Q: The target is the stress-response A/B barrel domain-containing protein from Hydnomerulius pinastri MD-312.

Target sequence: MASPTHALPPIIAMPIHHTVLLKLKQGVSLADIEKVKSSLFSLPSKIPAFTSAKAGKTIPHALDHGFDTGVIFEFKDEDALMNGYMPHKAHTDYAEETAQYIEGQSCIQPTST

Starting minibinder: MKFRISMPLYVNHNGGKVALELLAEVPASLNDDEIRRKLYRAIEPHLRFIAKKYNFSKKEVAEIRKRYYDHAEAVVAAIRELKEILANQ

Modelled complex:
């Protein structure tokens, strides 16, 4: 009778919630702010790595500190985020096109460790 | 579980553009006040370092401090929302 001594649990991929808080420069027009937000929120439709787009949610406390939007992007696992999303042309094009408007941002994501 | 945080800021200084970035991790077990305190504690030595590295004036450091503190407060709020989302999975 064989004793199982090293039964490893199955690897269960947990979704990665990649949160971006975006602050635009002073003096950027409302129209340009909306253009940047629309471009950001369109990324899930262009990039296969997304499992869902929980986008467009304004985090109220962030608005109290002058942030223009907060978005939560969901990915199947860390590989989808780091290799499917981050280097994707649609994402890098977005970043390049919007860089002139951005004062700063904060990115938050859970990690397994 | 931890939350990995990146705070890139862009600053005009001496006619050039300086890209600053603070990196931090906070355990998911921390409450809002503990996260805030940890972020503030990470910000202050970072400010001292960049002030020396780039020769920022006291006024410039104060302005950058305010921007980082605003980011930290927004991050605390965002982590609260993320915790709620994760708790419902």

A: All structures here are modelled, so every effect on binding is a prediction rather than a measurement.

Q: Would the Q89S mutant be preferred over the starting design?

A: No, neither is predicted to bind better. The binder's terminal Gln89 hydrogen-bonds to target His17, while the shorter serine finds no lasting partner. A backbone bond between binder Tyr10 and target Glu103 also disappears. The starting sequence remains the working design.

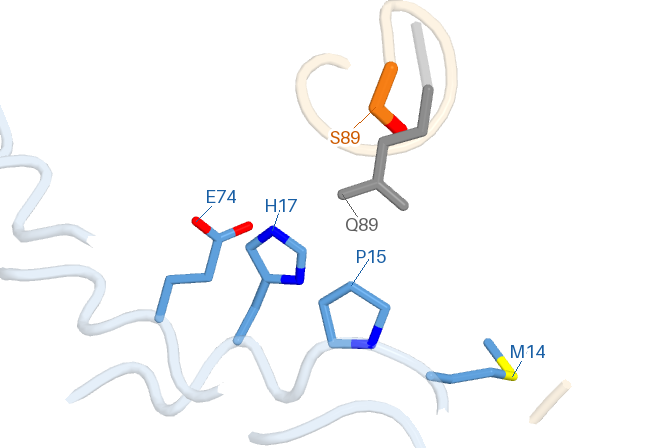
Q89S near target Pro15 and His17, with the old side chain gray, the new one orange and target residues blue. The close-ups each come from a single predicted structure, whose polar contacts are dashed; the text follows the consensus of the predictions, so the two can differ.

Q: Does K2R help or hurt?

A: Neither, in the model. On the binder's first strand, Lys2 makes backbone hydrogen bonds with target Thr111 and Thr113. Arginine, also long and positive, bonds to Thr111 and only rests against Thr113. Lys2 stays.

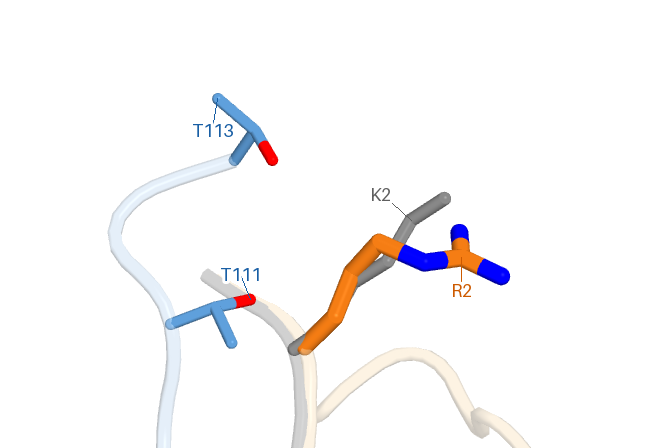
K2R beside target Thr111 and Thr113.

Q: Does A78Q impair binding?

A: No, predicted binding is left intact. Ala78, on the binder's second helix, touches target Leu21. Glutamine also reaches target Thr19 and Ile108, and binder His71 gains a hydrogen bond to the backbone of target Gln105. The extra contacts bring no clear advantage, so alanine stays.

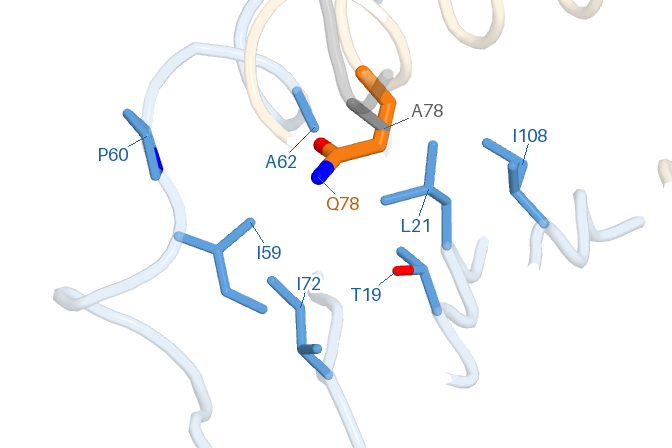
A78Q with target Thr19, Leu21 and Ile108.

Q: Before I order S6N, does it hurt binding?

A: No, it is actually predicted to help, and it joins the working design. Both residues pair the first strand's backbone with target Cys107. The gains appear elsewhere: binder Tyr10 hydrogen-bonds to target Gln105, binder Lys17 bonds to the backbone of target Ala99, and binder Asp70 forms a salt bridge with target Lys23. Asparagine may subtly change how the binder sits.

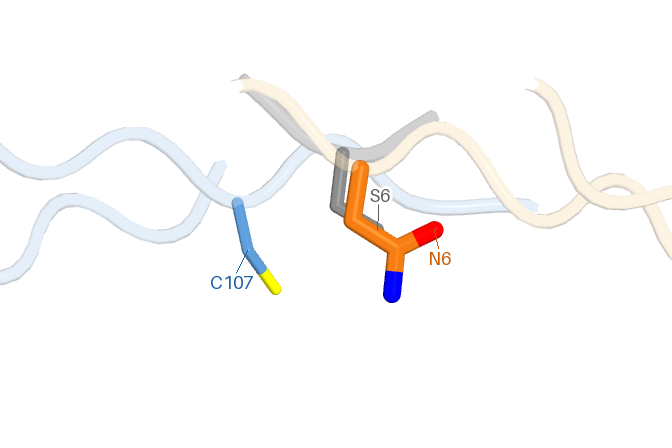
S6N beside target Cys107.

Q: Would A74S be preferred over the working design?

A: No, the working design is predicted to bind better and keeps Ala74. This second-helix residue sits against target Phe67, whereas serine only grazes target Leu21 and His65. A plausible reason is that a hydroxyl is poorly accommodated in these largely nonpolar surroundings.

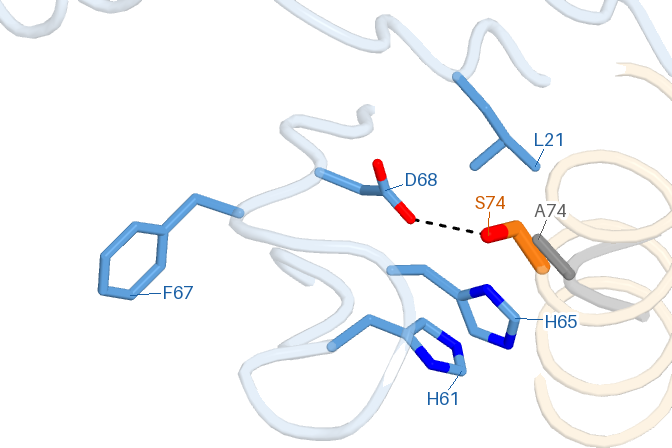
A74S among target Leu21, His65 and Phe67.

Q: Does A78Y help or hurt?

A: It hurts predicted binding and is dropped. Tyrosine retains alanine's contact with target Leu21 and also meets target Thr19 and Ile59, while binder Asp70 loses its salt bridge to target Lys23. Since flexible glutamine is tolerated here, the bulky, rigid ring may be nudging the helix out of place.

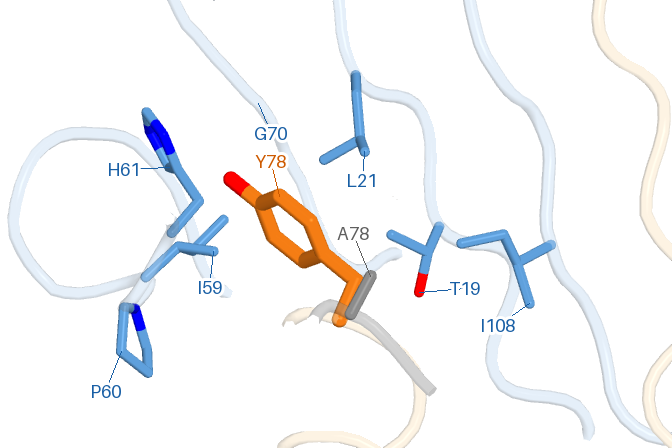
A78Y with target Thr19, Leu21 and Ile59.

Q: Does K38A impair binding?

A: No, it improves computed binding and is carried forward. Position 38, on the binder's first helix, has no persistent target contact as either residue, and binder Ile85 loses its contact with target His17. The contacts don't explain the gain, though alanine's preference for helices might stabilize the fold.

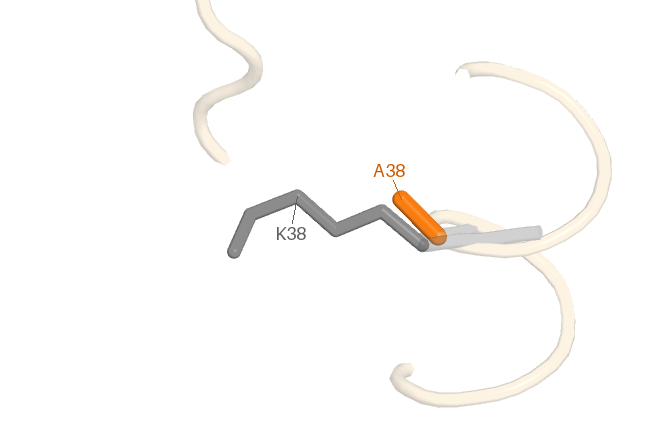
K38A, with no target residue close enough to show.

Q: Before P8K goes on the order sheet, does binding suffer?

A: No, the model says it helps, so the working design takes Lys8. The backbone bond to target Gln105 persists, although proline's snug contact with that residue goes. Binder Tyr10 also loses its contacts with target Gly104 and Gln105. Proline restricts the backbone and lacks an amide hydrogen, so the first strand may simply form better without it.

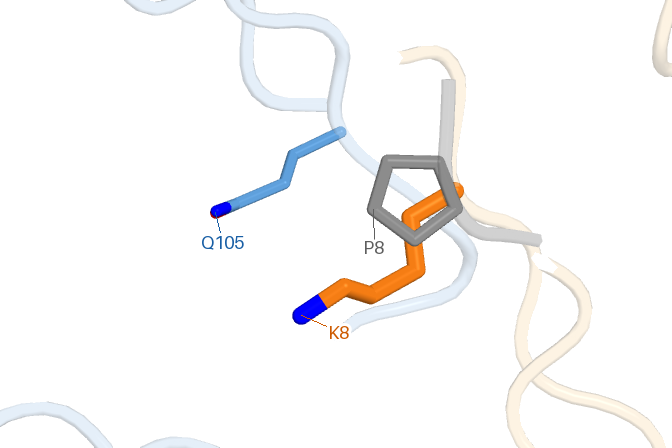
P8K beside target Gln105.

Q: Would the R67M mutant engage the target better than the working design?

A: No, they are predicted to bind about equally. Arg67, on the binder's second helix, lies against target Glu103, forming a salt bridge and a hydrogen bond to its backbone. Methionine keeps only the packing, and farther along the helix, contacts with target Ile59 and His61 lapse. Arg67 stays, though its charge appears dispensable.

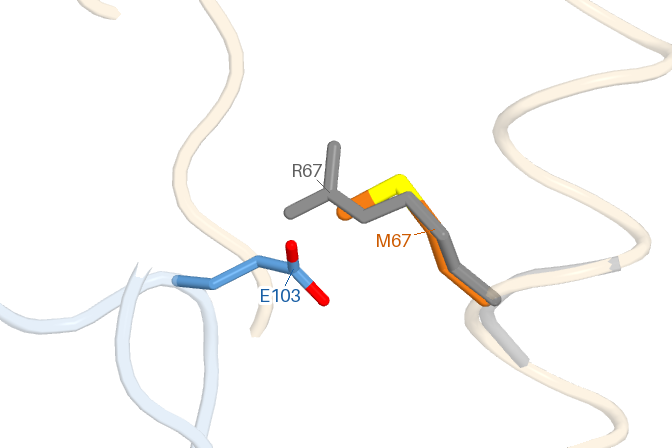
R67M beside target Glu103.

Q: Does E73N help or hurt?

A: Neither, by prediction, so it is not adopted. Glu73 on the second helix leans on target His65, and asparagine gives up that contact. Meanwhile, binder Ile85 regains its contact with target His17.

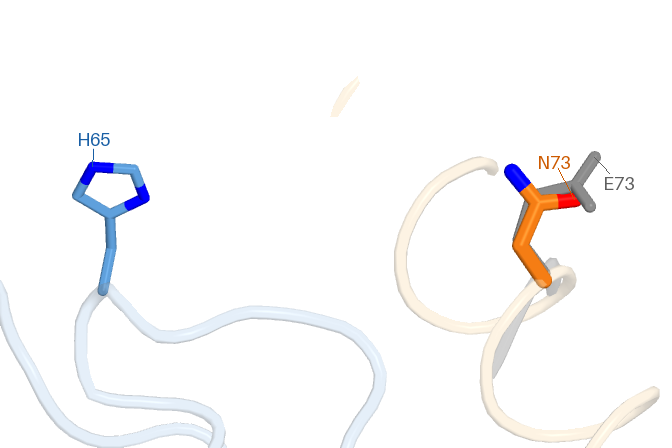
E73N near target His65.

Q: Does the Y10N substitution impair binding?

A: No, modelled binding holds steady. On the first strand, Tyr10 rests against target Ile102; asparagine hydrogen-bonds to that residue's backbone instead, and both pair with target Glu103. Binder Glu81 trades target Ile59 for a salt bridge with target Lys57, binder Ile85 meets target His17, and binder Lys17 releases target Ala99. These exchanges may cancel out, and Tyr10 stays.

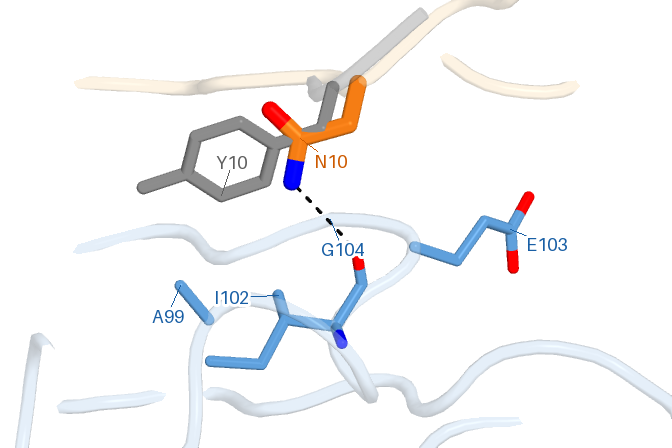
Y10N with target Ile102 and Glu103.

Q: If I order I35T, should I expect weaker binding?

A: No, it is predicted to be essentially neutral. Neither residue at this first-helix position consistently reaches the target. Binder Ile85 again picks up target His17 without evident benefit, and the working design keeps Ile35.

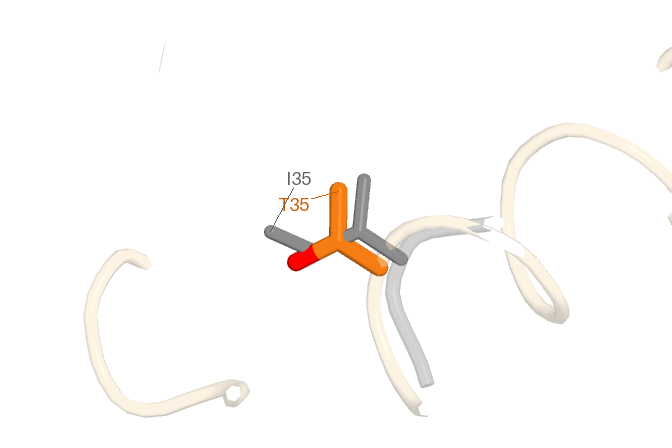
I35T, with no target residue near enough to draw.

Q: Would A74G be preferred over the working design?

A: No, neither has a predicted edge, so Ala74 stays. Glycine only brushes target Leu21, His65 and Phe67, and the helix loses its salt bridge to target Lys23 and some contact with target Ile59 and His61. Close packing against Phe67 thus seems optional here. That points to the hydroxyl as serine's problem, although serine was tried in an earlier working design.

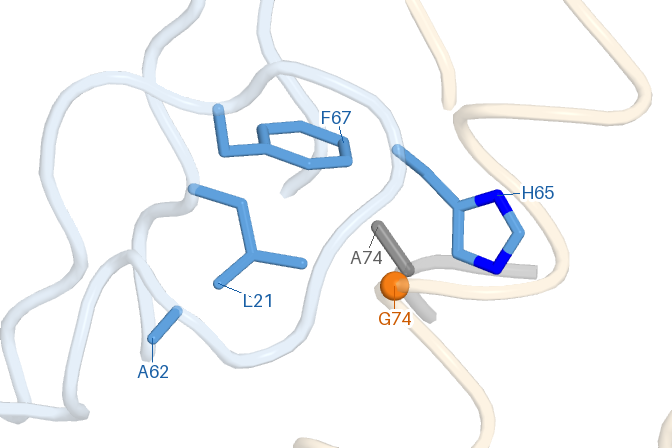
A74G among target Leu21, His65 and Phe67.

Q: Does R4S help or hurt?

A: Neither, according to the prediction. Arg4 on the first strand forms a salt bridge with target Glu78 and touches target Thr111. Serine loses both, and second-helix contacts with target Ile59 and His61 also go. The backbone bond to target Gln109 survives and may be what matters here. Arg4 is retained.

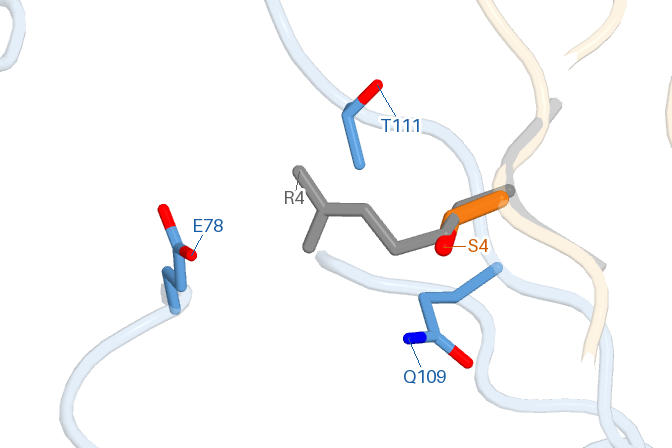
R4S with target Glu78, Gln109 and Thr111.

Q: Does M7A impair binding?

A: No, binding is expected to remain intact. Methionine and alanine at this first-strand position both make only glancing contact with target Gln105 and Ser106, so there seems little to lose. The working design keeps Met7.

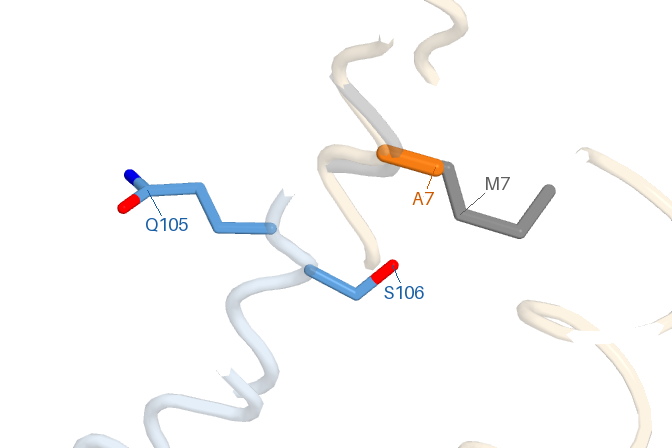
M7A near target Gln105 and Ser106.

Q: Before I add E84K to an order, does it hurt binding?

A: No, its computed effect is essentially neutral, and it is left out. The substitution reverses a charge on the second helix, but neither side chain holds a contact with the target.

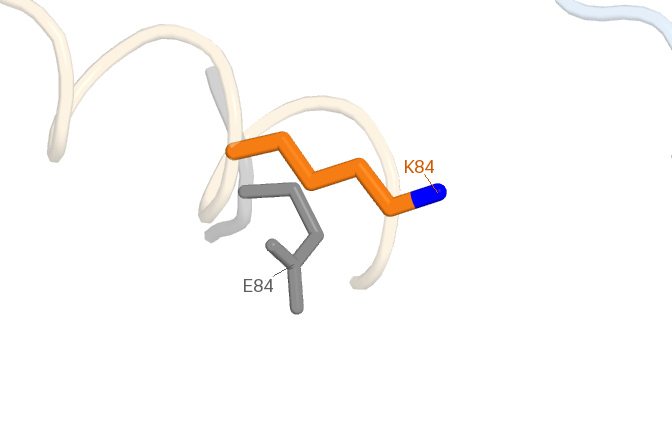
E84K, with no target residue within drawing range.

Q: Which design comes out best overall?

A: The one carrying S6N, K38A and P8K. It is predicted to bind far better than the start, with a confidently modelled interface.

Its sequence: MKFRINMKLYVNHNGGKVALELLAEVPASLNDDEIRRALYRAIEPHLRFIAKKYNFSKKEVAEIRKRYYDHAEAVVAAIRELKEILANQ

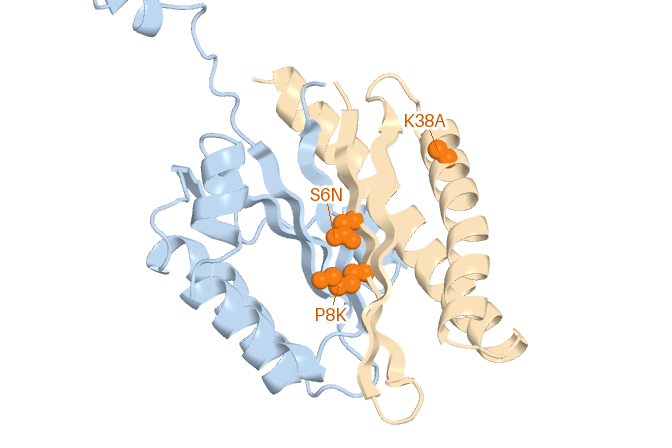
The final complex, with the target pale blue, the binder pale orange and the side chains from S6N, P8K and K38A as orange spheres.

Q: What does this target want from a binder?

A: The predictions favor a strand whose backbone, at positions 2, 4, 6, 8 and 10, pairs with the target from Glu103 to Thr111. Asparagine is preferred over serine at 6 and lysine over proline at 8, while 2, 4 and 10 tolerate the substitutions tried. Away from the interface, alanine is favored over lysine at 38.

Nonpolar binder residues Phe3, Ile5, Val75, Ile79 and Leu82 gather around target Ile108, and binder His71 touches target Phe67 and hydrogen-bonds to target Ser106, though no mutant tests these positions. On the second helix, the models favor a small side chain without a hydroxyl at 74 and a small or flexible one at 78, so avoid serine and tyrosine there, respectively. The salt bridges from binder Arg4 and Arg67 each appear expendable, and extra contacts alone do not ensure better predicted binding.